The target is Protein ApaG.

Target sequence: MATQITDGVKVSVETVYQPEYSNPENEHFMFAYRITIENLGDYSVQLLRRHWHIFDSNGTHREVEGEGVVGQQPIIEPGEQHEYVSGCNLKSDMGTMGGTYQMLREFDGSLFEVNIPKFDLIAPHRLN

Starting minibinder sequence: NREKFTFEKLSETEEETRYRITDEEGDILIGVFYADGGVAIYDPKNPTPLMQFDSVEDAKGFLGLAVKILRAR

Here is the predicted structure of the unmutated complex.
């Protein structure tokens, strides 16, 4: 699990390799991840946009940018959290993901960026 | 191992296409495919998505896991 706090917003990521949906023989490695975004601050924030960097150890880099967390732009009240589950595939058994969320501070309408902690995508065989 | 899914289009707008997605055992998911390439997968009985993906390719690979999550509720 990777965790980072930016301006009172805590982002935590848990990843799980999915052997049932992977096919290493065809260079298809599937990873599910759960993201928890907790507002530790004193004011409401709204998640407006996401920006991902995805690195595959075969040397490939992908960027994904979009509105919200796909179909949602959650407003997170002080002391509350938003959680969602996603996944991605890699062509190798190892890589990393990381990025940012763009947040709106409801109090004054200002925008700020929150870091998504860089996390590893590693198939269990590789860990030994 | 590989699950077979049937897609029935429910609606289509410029911003999204919605499908009822059914497996061979009769499990039902709702898939919302956004024009920007994102996909949200829902339990038909719950307005909160089970999973959300940045691409159709990722979503397609995870329908089996989505059913597993649905059945665990």
């Amino acid at each position: 699990m990777a965790t980072q706090i930016t301006d009172g917003v805590k982002v935590s990521v848990e990843t799980v390799y999915q052997p049932e949906y992977s096919n290493p023989e065809n260079e298809h490695f599937m990873f599910a991840y759960r993201i928890t975004i907790e507002n530790l601050g004193d004011y409401s924030v709204q998640l407006l946009r996401r920006h991902w960097h995805i690195f595959d150890s075969n040397g490939t880099h992908r960027e994904v940018e979009g509105e919200g967390v796909v179909g949602q732009q959650p407003i997170i009240e002080p002391g509350e959290q938003h959680e969602y589950v996603s996944g991605c595939n890699l062509k190798s058994d190892m890589g990393t993901m990381g990025g940012t969320y763009q947040m709106l501070r409801e109090f004054d309408g200002s925008l700020f960026e929150v870091n998504i902690p860089k996390f590893d995508l590693i198939a269990p065989h590789r860990l030994n | 191992n590989r699950e077979k899914f049937t897609f029935e289009k429910l609606s289509e707008t410029e911003e999204e296409t919605r499908y009822r997605i059914t497996d061979e055992e009769g499990d039902i998911l709702i898939g919302v495919f956004y024009a920007d390439g994102g996909v949200a997968i829902y339990d038909p009985k719950n307005p909160t998505p089970l999973m959300q993906f940045d691409s159709v390719e990722d979503a397609k690979g995870f329908l089996g896991l989505a059913v597993k999550i649905l059945r665990a509720r």

Every structure and outcome described here is a computed prediction, and none comes from measurement.

Carrying D58V in the binder's helix, the complex is predicted to be more stable than with the starting design. D58 rests against target C88 and hydrogen-bonds to N89, including its backbone. V58 gives these up and sits against target G87, while binder M51 loses contact with target S86. A small nonpolar side chain may suit this stretch of target strand better than a carboxylate, which is costly to remove from water. This design becomes the reference.

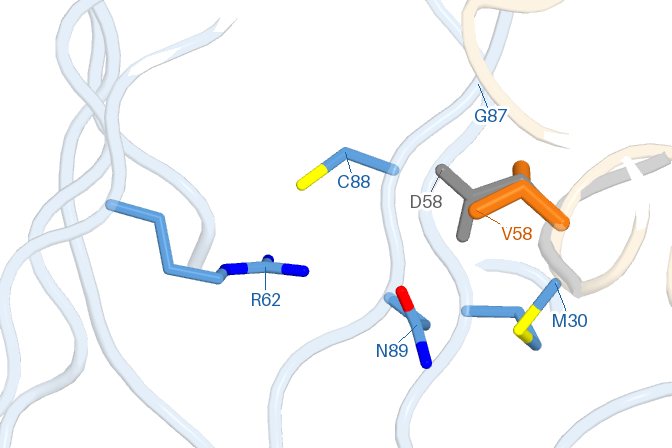
D58V beside target M30, R62, G87, C88 and N89, with the old side chain in gray, the new one in orange and target residues in blue. Throughout, dashed lines are the polar contacts of just the one model drawn; a bond that most other predictions lack is treated as absent in the text.

In the L29V design, predicted recognition of the target is about the same as for the reference. Position 29 lies on the binder's third strand, and neither leucine nor valine makes a lasting contact with ApaG, so shortening the side chain has little to change at the interface. The reference keeps L29.

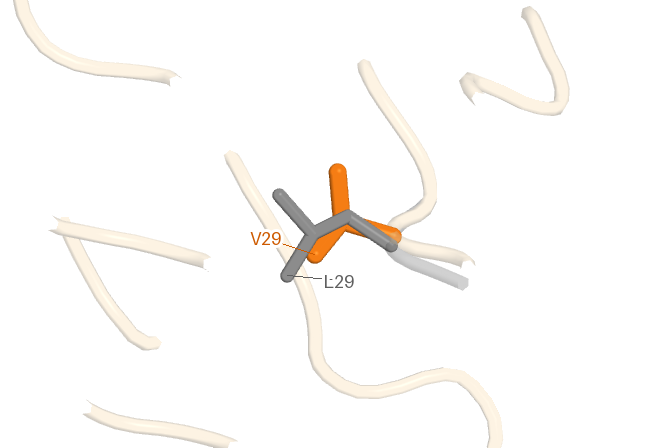
L29V, with no target residue near enough to be drawn.

With F53L, on the binder's fifth strand, modelled binding rises. Phenylalanine and leucine both lie against target S86 and G87, so the contacts alone do not explain the gain. Since glycine has no side chain, this patch is partly backbone, and a smaller, more flexible aliphatic group may settle onto it more easily than a ring. This design, carrying D58V and F53L, becomes the reference.

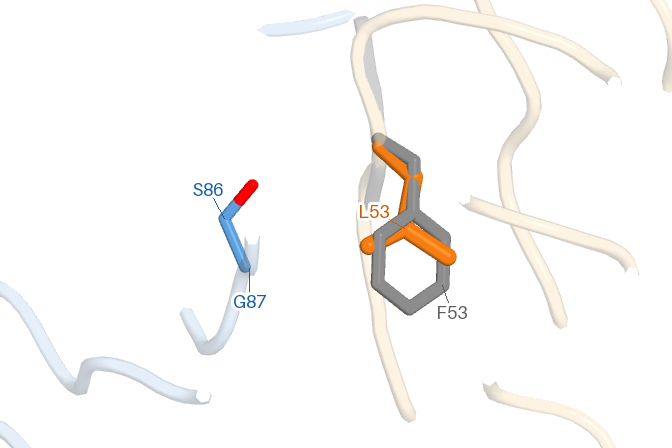
F53L next to target S86 and G87.

Carrying L50F, the complex is predicted to be far less stable than the reference. Either side chain at this fifth-strand position only grazes target V85, and the one change elsewhere is an added contact between binder Q52 and target V69. Neither observation accounts for so large a loss, though the ring could be a poor fit within the binder itself. L50 stays.

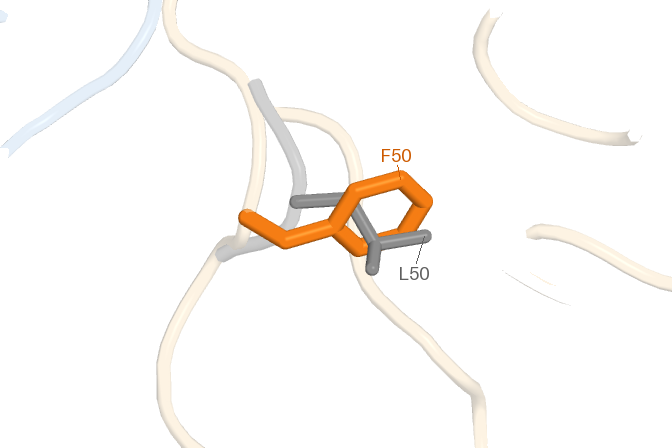
L50F, with no target residue within drawing range.

In the Q52F design, predicted recognition is far poorer. Q52, also on the binder's fifth strand, hydrogen-bonds to the backbone of target V69 and V70 and to Q72, and touches V70 and Y84. F52 keeps the backbone hydrogen bonds with target V85 and S86 and lies against V69, V70, Q72 and Y84, but its ring cannot replace the amide's bonds to the target loop. Their loss is the likely cause, and new contacts from binder M51 to target S86 and binder F62 to target C88 do not compensate. Q52 stays.

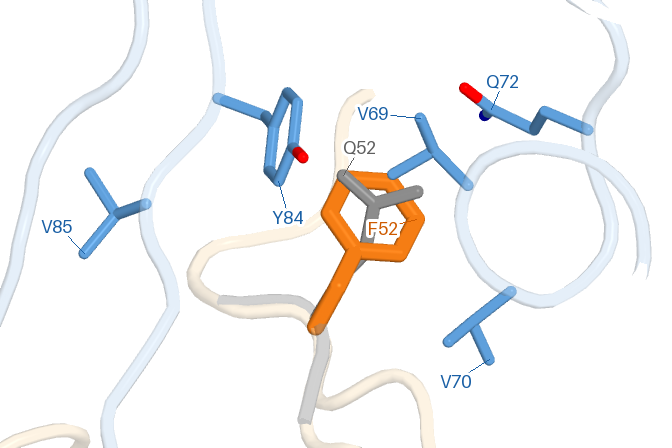
Q52F among target V69, V70, Q72, Y84 and V85.

With G61V, in the binder's helix, modelled binding holds steady. Glycine scarcely reaches target Y21 and M30, whereas valine rests on both. Binder V58 also gains target M30, and binder F62 gains target Q18 and Y21, but binder L53 loses target G87. The gains along the helix may be offset by a small shift at the strand, so added contact need not mean a better design. The reference keeps G61.

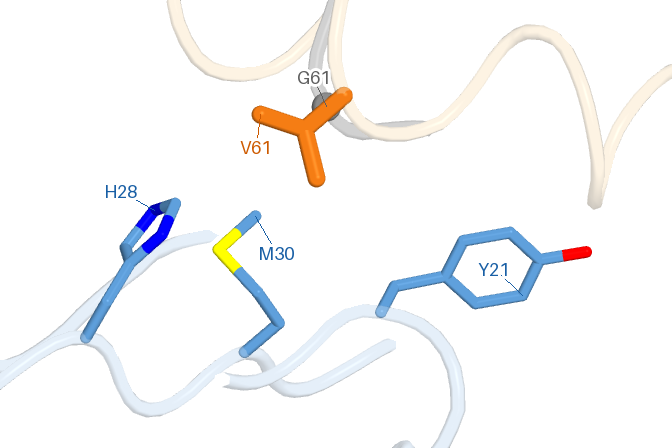
G61V with target Y21, H28 and M30.

Carrying L53I, the complex appears in the model about as stable as the reference. Leucine covers target S86 and G87, while isoleucine keeps only S86. Meanwhile binder V58 picks up target G87 and N89, and binder F62 picks up target Q18. The site seems to accept either shape of a medium-sized aliphatic side chain, with the neighbors adjusting. L53 is retained.

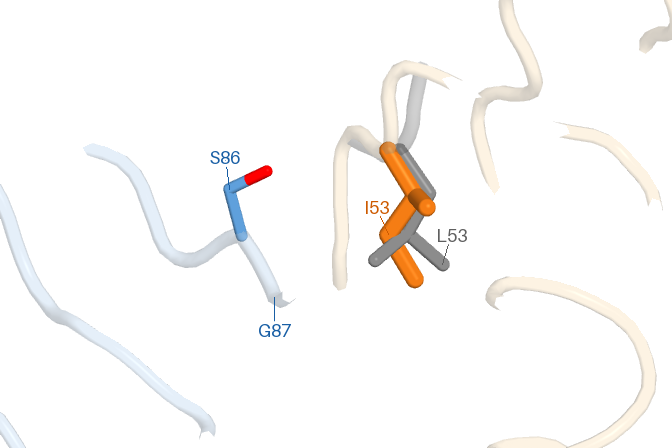
L53I beside target S86 and G87.

In the D54E design, predicted recognition is intact. D54, in the binder loop after the fifth strand, forms a salt bridge with target R50 and touches V64. The longer glutamate preserves both, lies against R50 and adds a hydrogen bond to target W52. These additions bring no clear benefit, which suggests that the shared negative charge is what matters. The reference keeps D54.

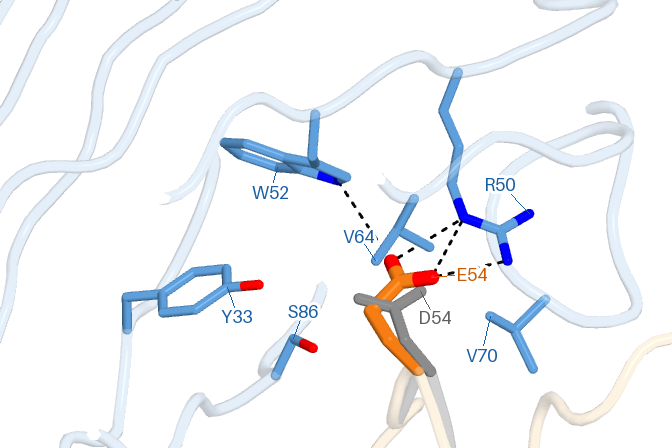
D54E with target Y33, R50, W52, V64, V70 and S86.

With M51V, on the binder's fifth strand, modelled binding drops. Both residues contact target V85, but binder F62 loses its contact with target F31. Valine generally favors strands, yet its short, branched side chain may cover V85 less well than flexible methionine and subtly alter how the binder sits. M51 stays.

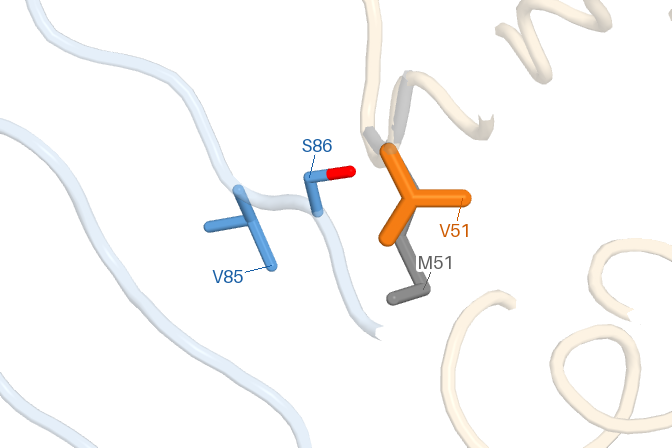
M51V alongside target V85 and S86.

Carrying G61F, the complex is predicted to be less stable than the reference. Where glycine only brushes target Y21 and M30, the ring lies against H28 and M30, and binder M51 gains target S86. Since valine is tolerated at this helix position, the inference is that there is room for a small side chain but that a bulky ring comes at a cost. The substitution is not kept.

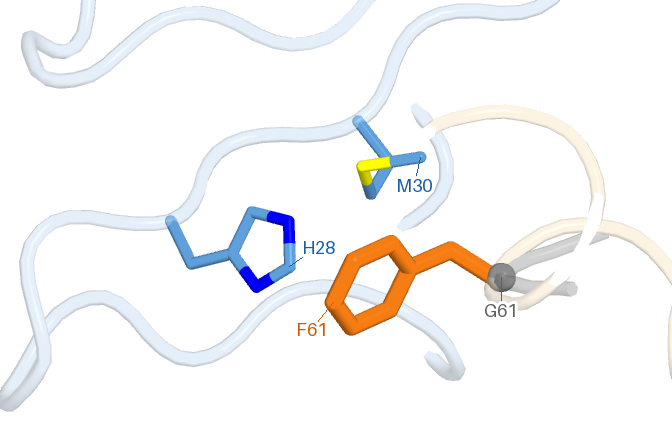
G61F next to target H28 and M30.

In the L53D design, predicted recognition is far poorer. The model finds no reliable placement for this binder, so no new contacts can be assigned. Leucine's nonpolar contact with target S86 and G87 would be replaced by a charge pressed against the target strand, probably without a partner to repay the loss of water. L53 stays.

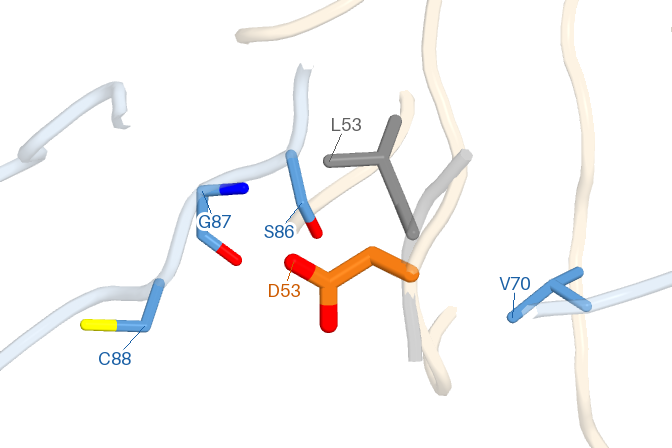
L53D laid onto the reference pose, with target V70, S86, G87 and C88.

With V58Q, modelled binding drops. In the current reference, binder V58 sits against target C88, while glutamine makes only glancing contact with target R62, G87, C88 and N89. Binder F62 trades target A32 for C88 and N89, and binder M51 gains target S86. The longer, polar side chain seems unable to supply valine's compact nonpolar contact. V58 is retained.

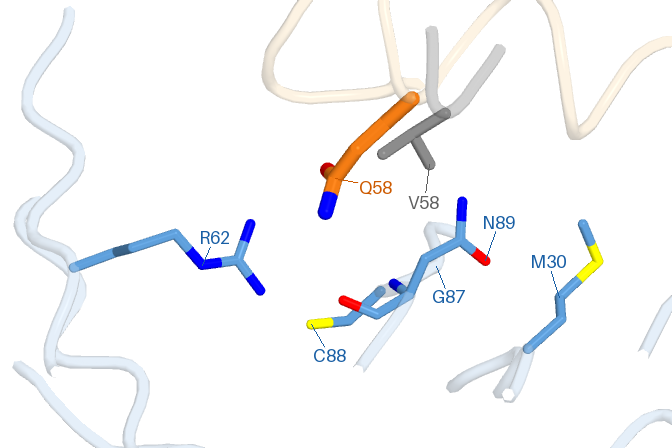
V58Q among target M30, R62, G87, C88 and N89.

Carrying A66V, the complex is computed to be about as stable as the reference. Neither alanine nor valine at this position of the binder's helix holds a steady contact with ApaG. Binder M51 gains target S86, with no evident effect on the outcome. The reference keeps A66.

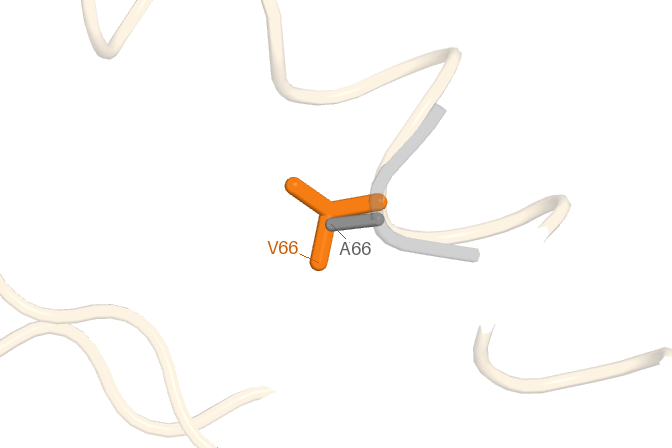
A66V, with no target residue close enough to show.

In the V58D design, which restores the starting residue, predicted recognition is poorer. Aspartate exchanges valine's contact with target C88 for a salt bridge to R62 and a hydrogen bond to N89. Binder M51 gains target S86, and binder F62 gains target C88 but loses A32, as it does with glutamine. Even with a salt bridge, a polar residue here appears to be worth less than a small hydrophobic one. V58 stays.

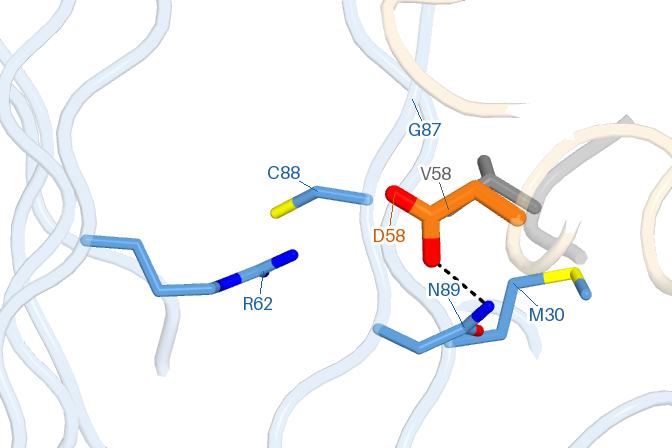
V58D with target M30, R62, G87, C88 and N89.

With D54I in the binder, modelled binding drops. Isoleucine keeps the contact with target V64 and adds C88, but cannot form the salt bridge to R50. Binder V58 gains target G87 and N89, binder F62 gains target Q18, and binder L53 loses target G87. Read alongside the neutral D54E result, this points to the charge pair as the useful feature of this loop position. D54 is retained.

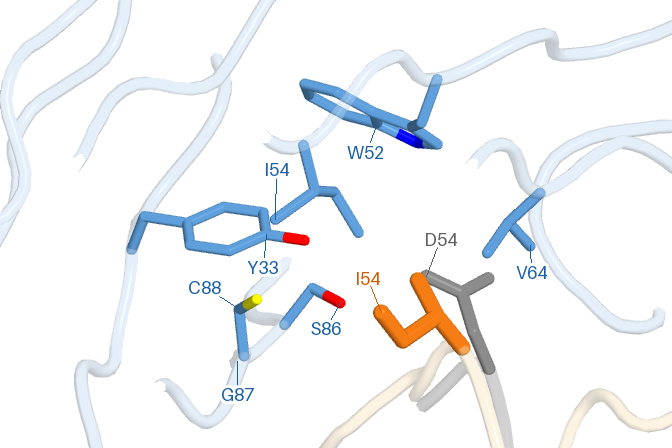
Binder substitution D54I with target Y33, W52, I54, V64, S86, G87 and C88.

Carrying A40F, the complex is predicted to be far less stable than the reference. A40, on the binder's fourth strand, just reaches target V70. With phenylalanine, the binder's position is too uncertain for contacts to be read. A plausible reason is that the ring crowds the target loop around V70, which binder Y34 and Q52 also engage. A40 stays.

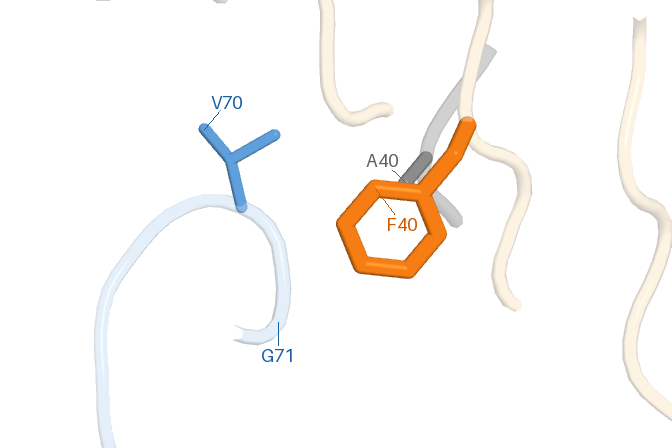
A40F near target V70 and G71.

In the L53R design, predicted recognition is far poorer. As with aspartate, no dependable bound arrangement emerges to compare with leucine's contacts on target S86 and G87. Charges of both signs fare badly, which suggests that the site needs a nonpolar group, and arginine's length may add crowding. The reference is unchanged.

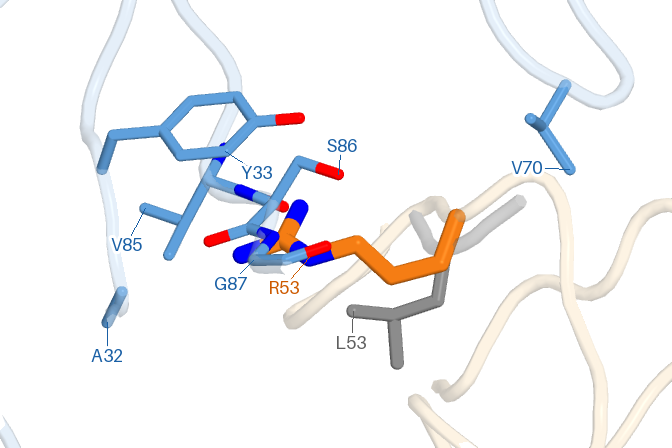
L53R laid onto the reference pose, with target A32, Y33, V70, V85, S86 and G87.

The best design overall carries D58V and F53L. It is predicted to bind far better than the starting design, and its interface is modelled with confidence.

Final sequence: NREKFTFEKLSETEEETRYRITDEEGDILIGVFYADGGVAIYDPKNPTPLMQLDSVEVAKGFLGLAVKILRAR

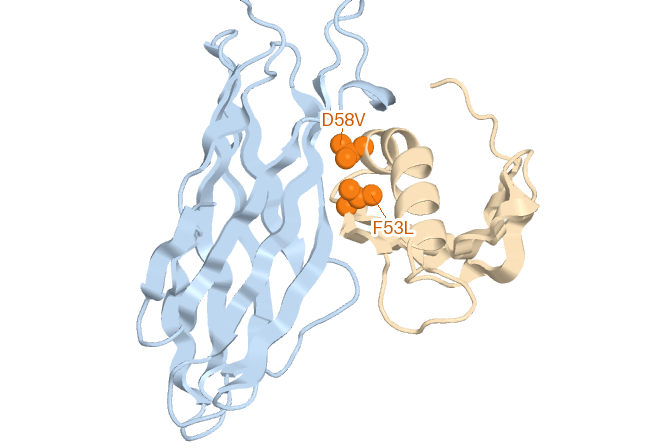
The whole final complex, with the target in pale blue, the binder in pale orange and the side chains that differ from the start as orange spheres.

The predictions favor a binder whose fifth strand pairs with the ApaG strand around V85 and S86. Binder Q52 supplies the backbone hydrogen bonds there, and its amide appears important for holding the target loop at V69, V70 and Q72. On either side of it, position 51 does better with methionine than valine, and position 53 does best with a medium-sized aliphatic residue, leucine or isoleucine. Binder position 54 favors an acid of either length opposite target R50.

On the binder's helix, position 58 favors small, nonpolar valine near target G87 and C88. Binder F62 covers target M30, F31, A32 and G87, binder L65 meets target Q18 and Y21, and the backbone of binder G64 and L65 hydrogen-bonds to Y21. At the target loop, binder Y34 meets V70 and G71, and binder P49 meets Q72. Of these binder positions only 58 is varied here, so the roles of the others rest on modelled contacts alone.

The predictions argue most strongly against a charge at binder position 53 and against phenylalanine at 40, 50 or 52. They also disfavor phenylalanine at 61, aspartate or glutamine at 58, and trading the acid at 54 for isoleucine. Valine at 29, 61 or 66 is tolerated but brings no predicted gain.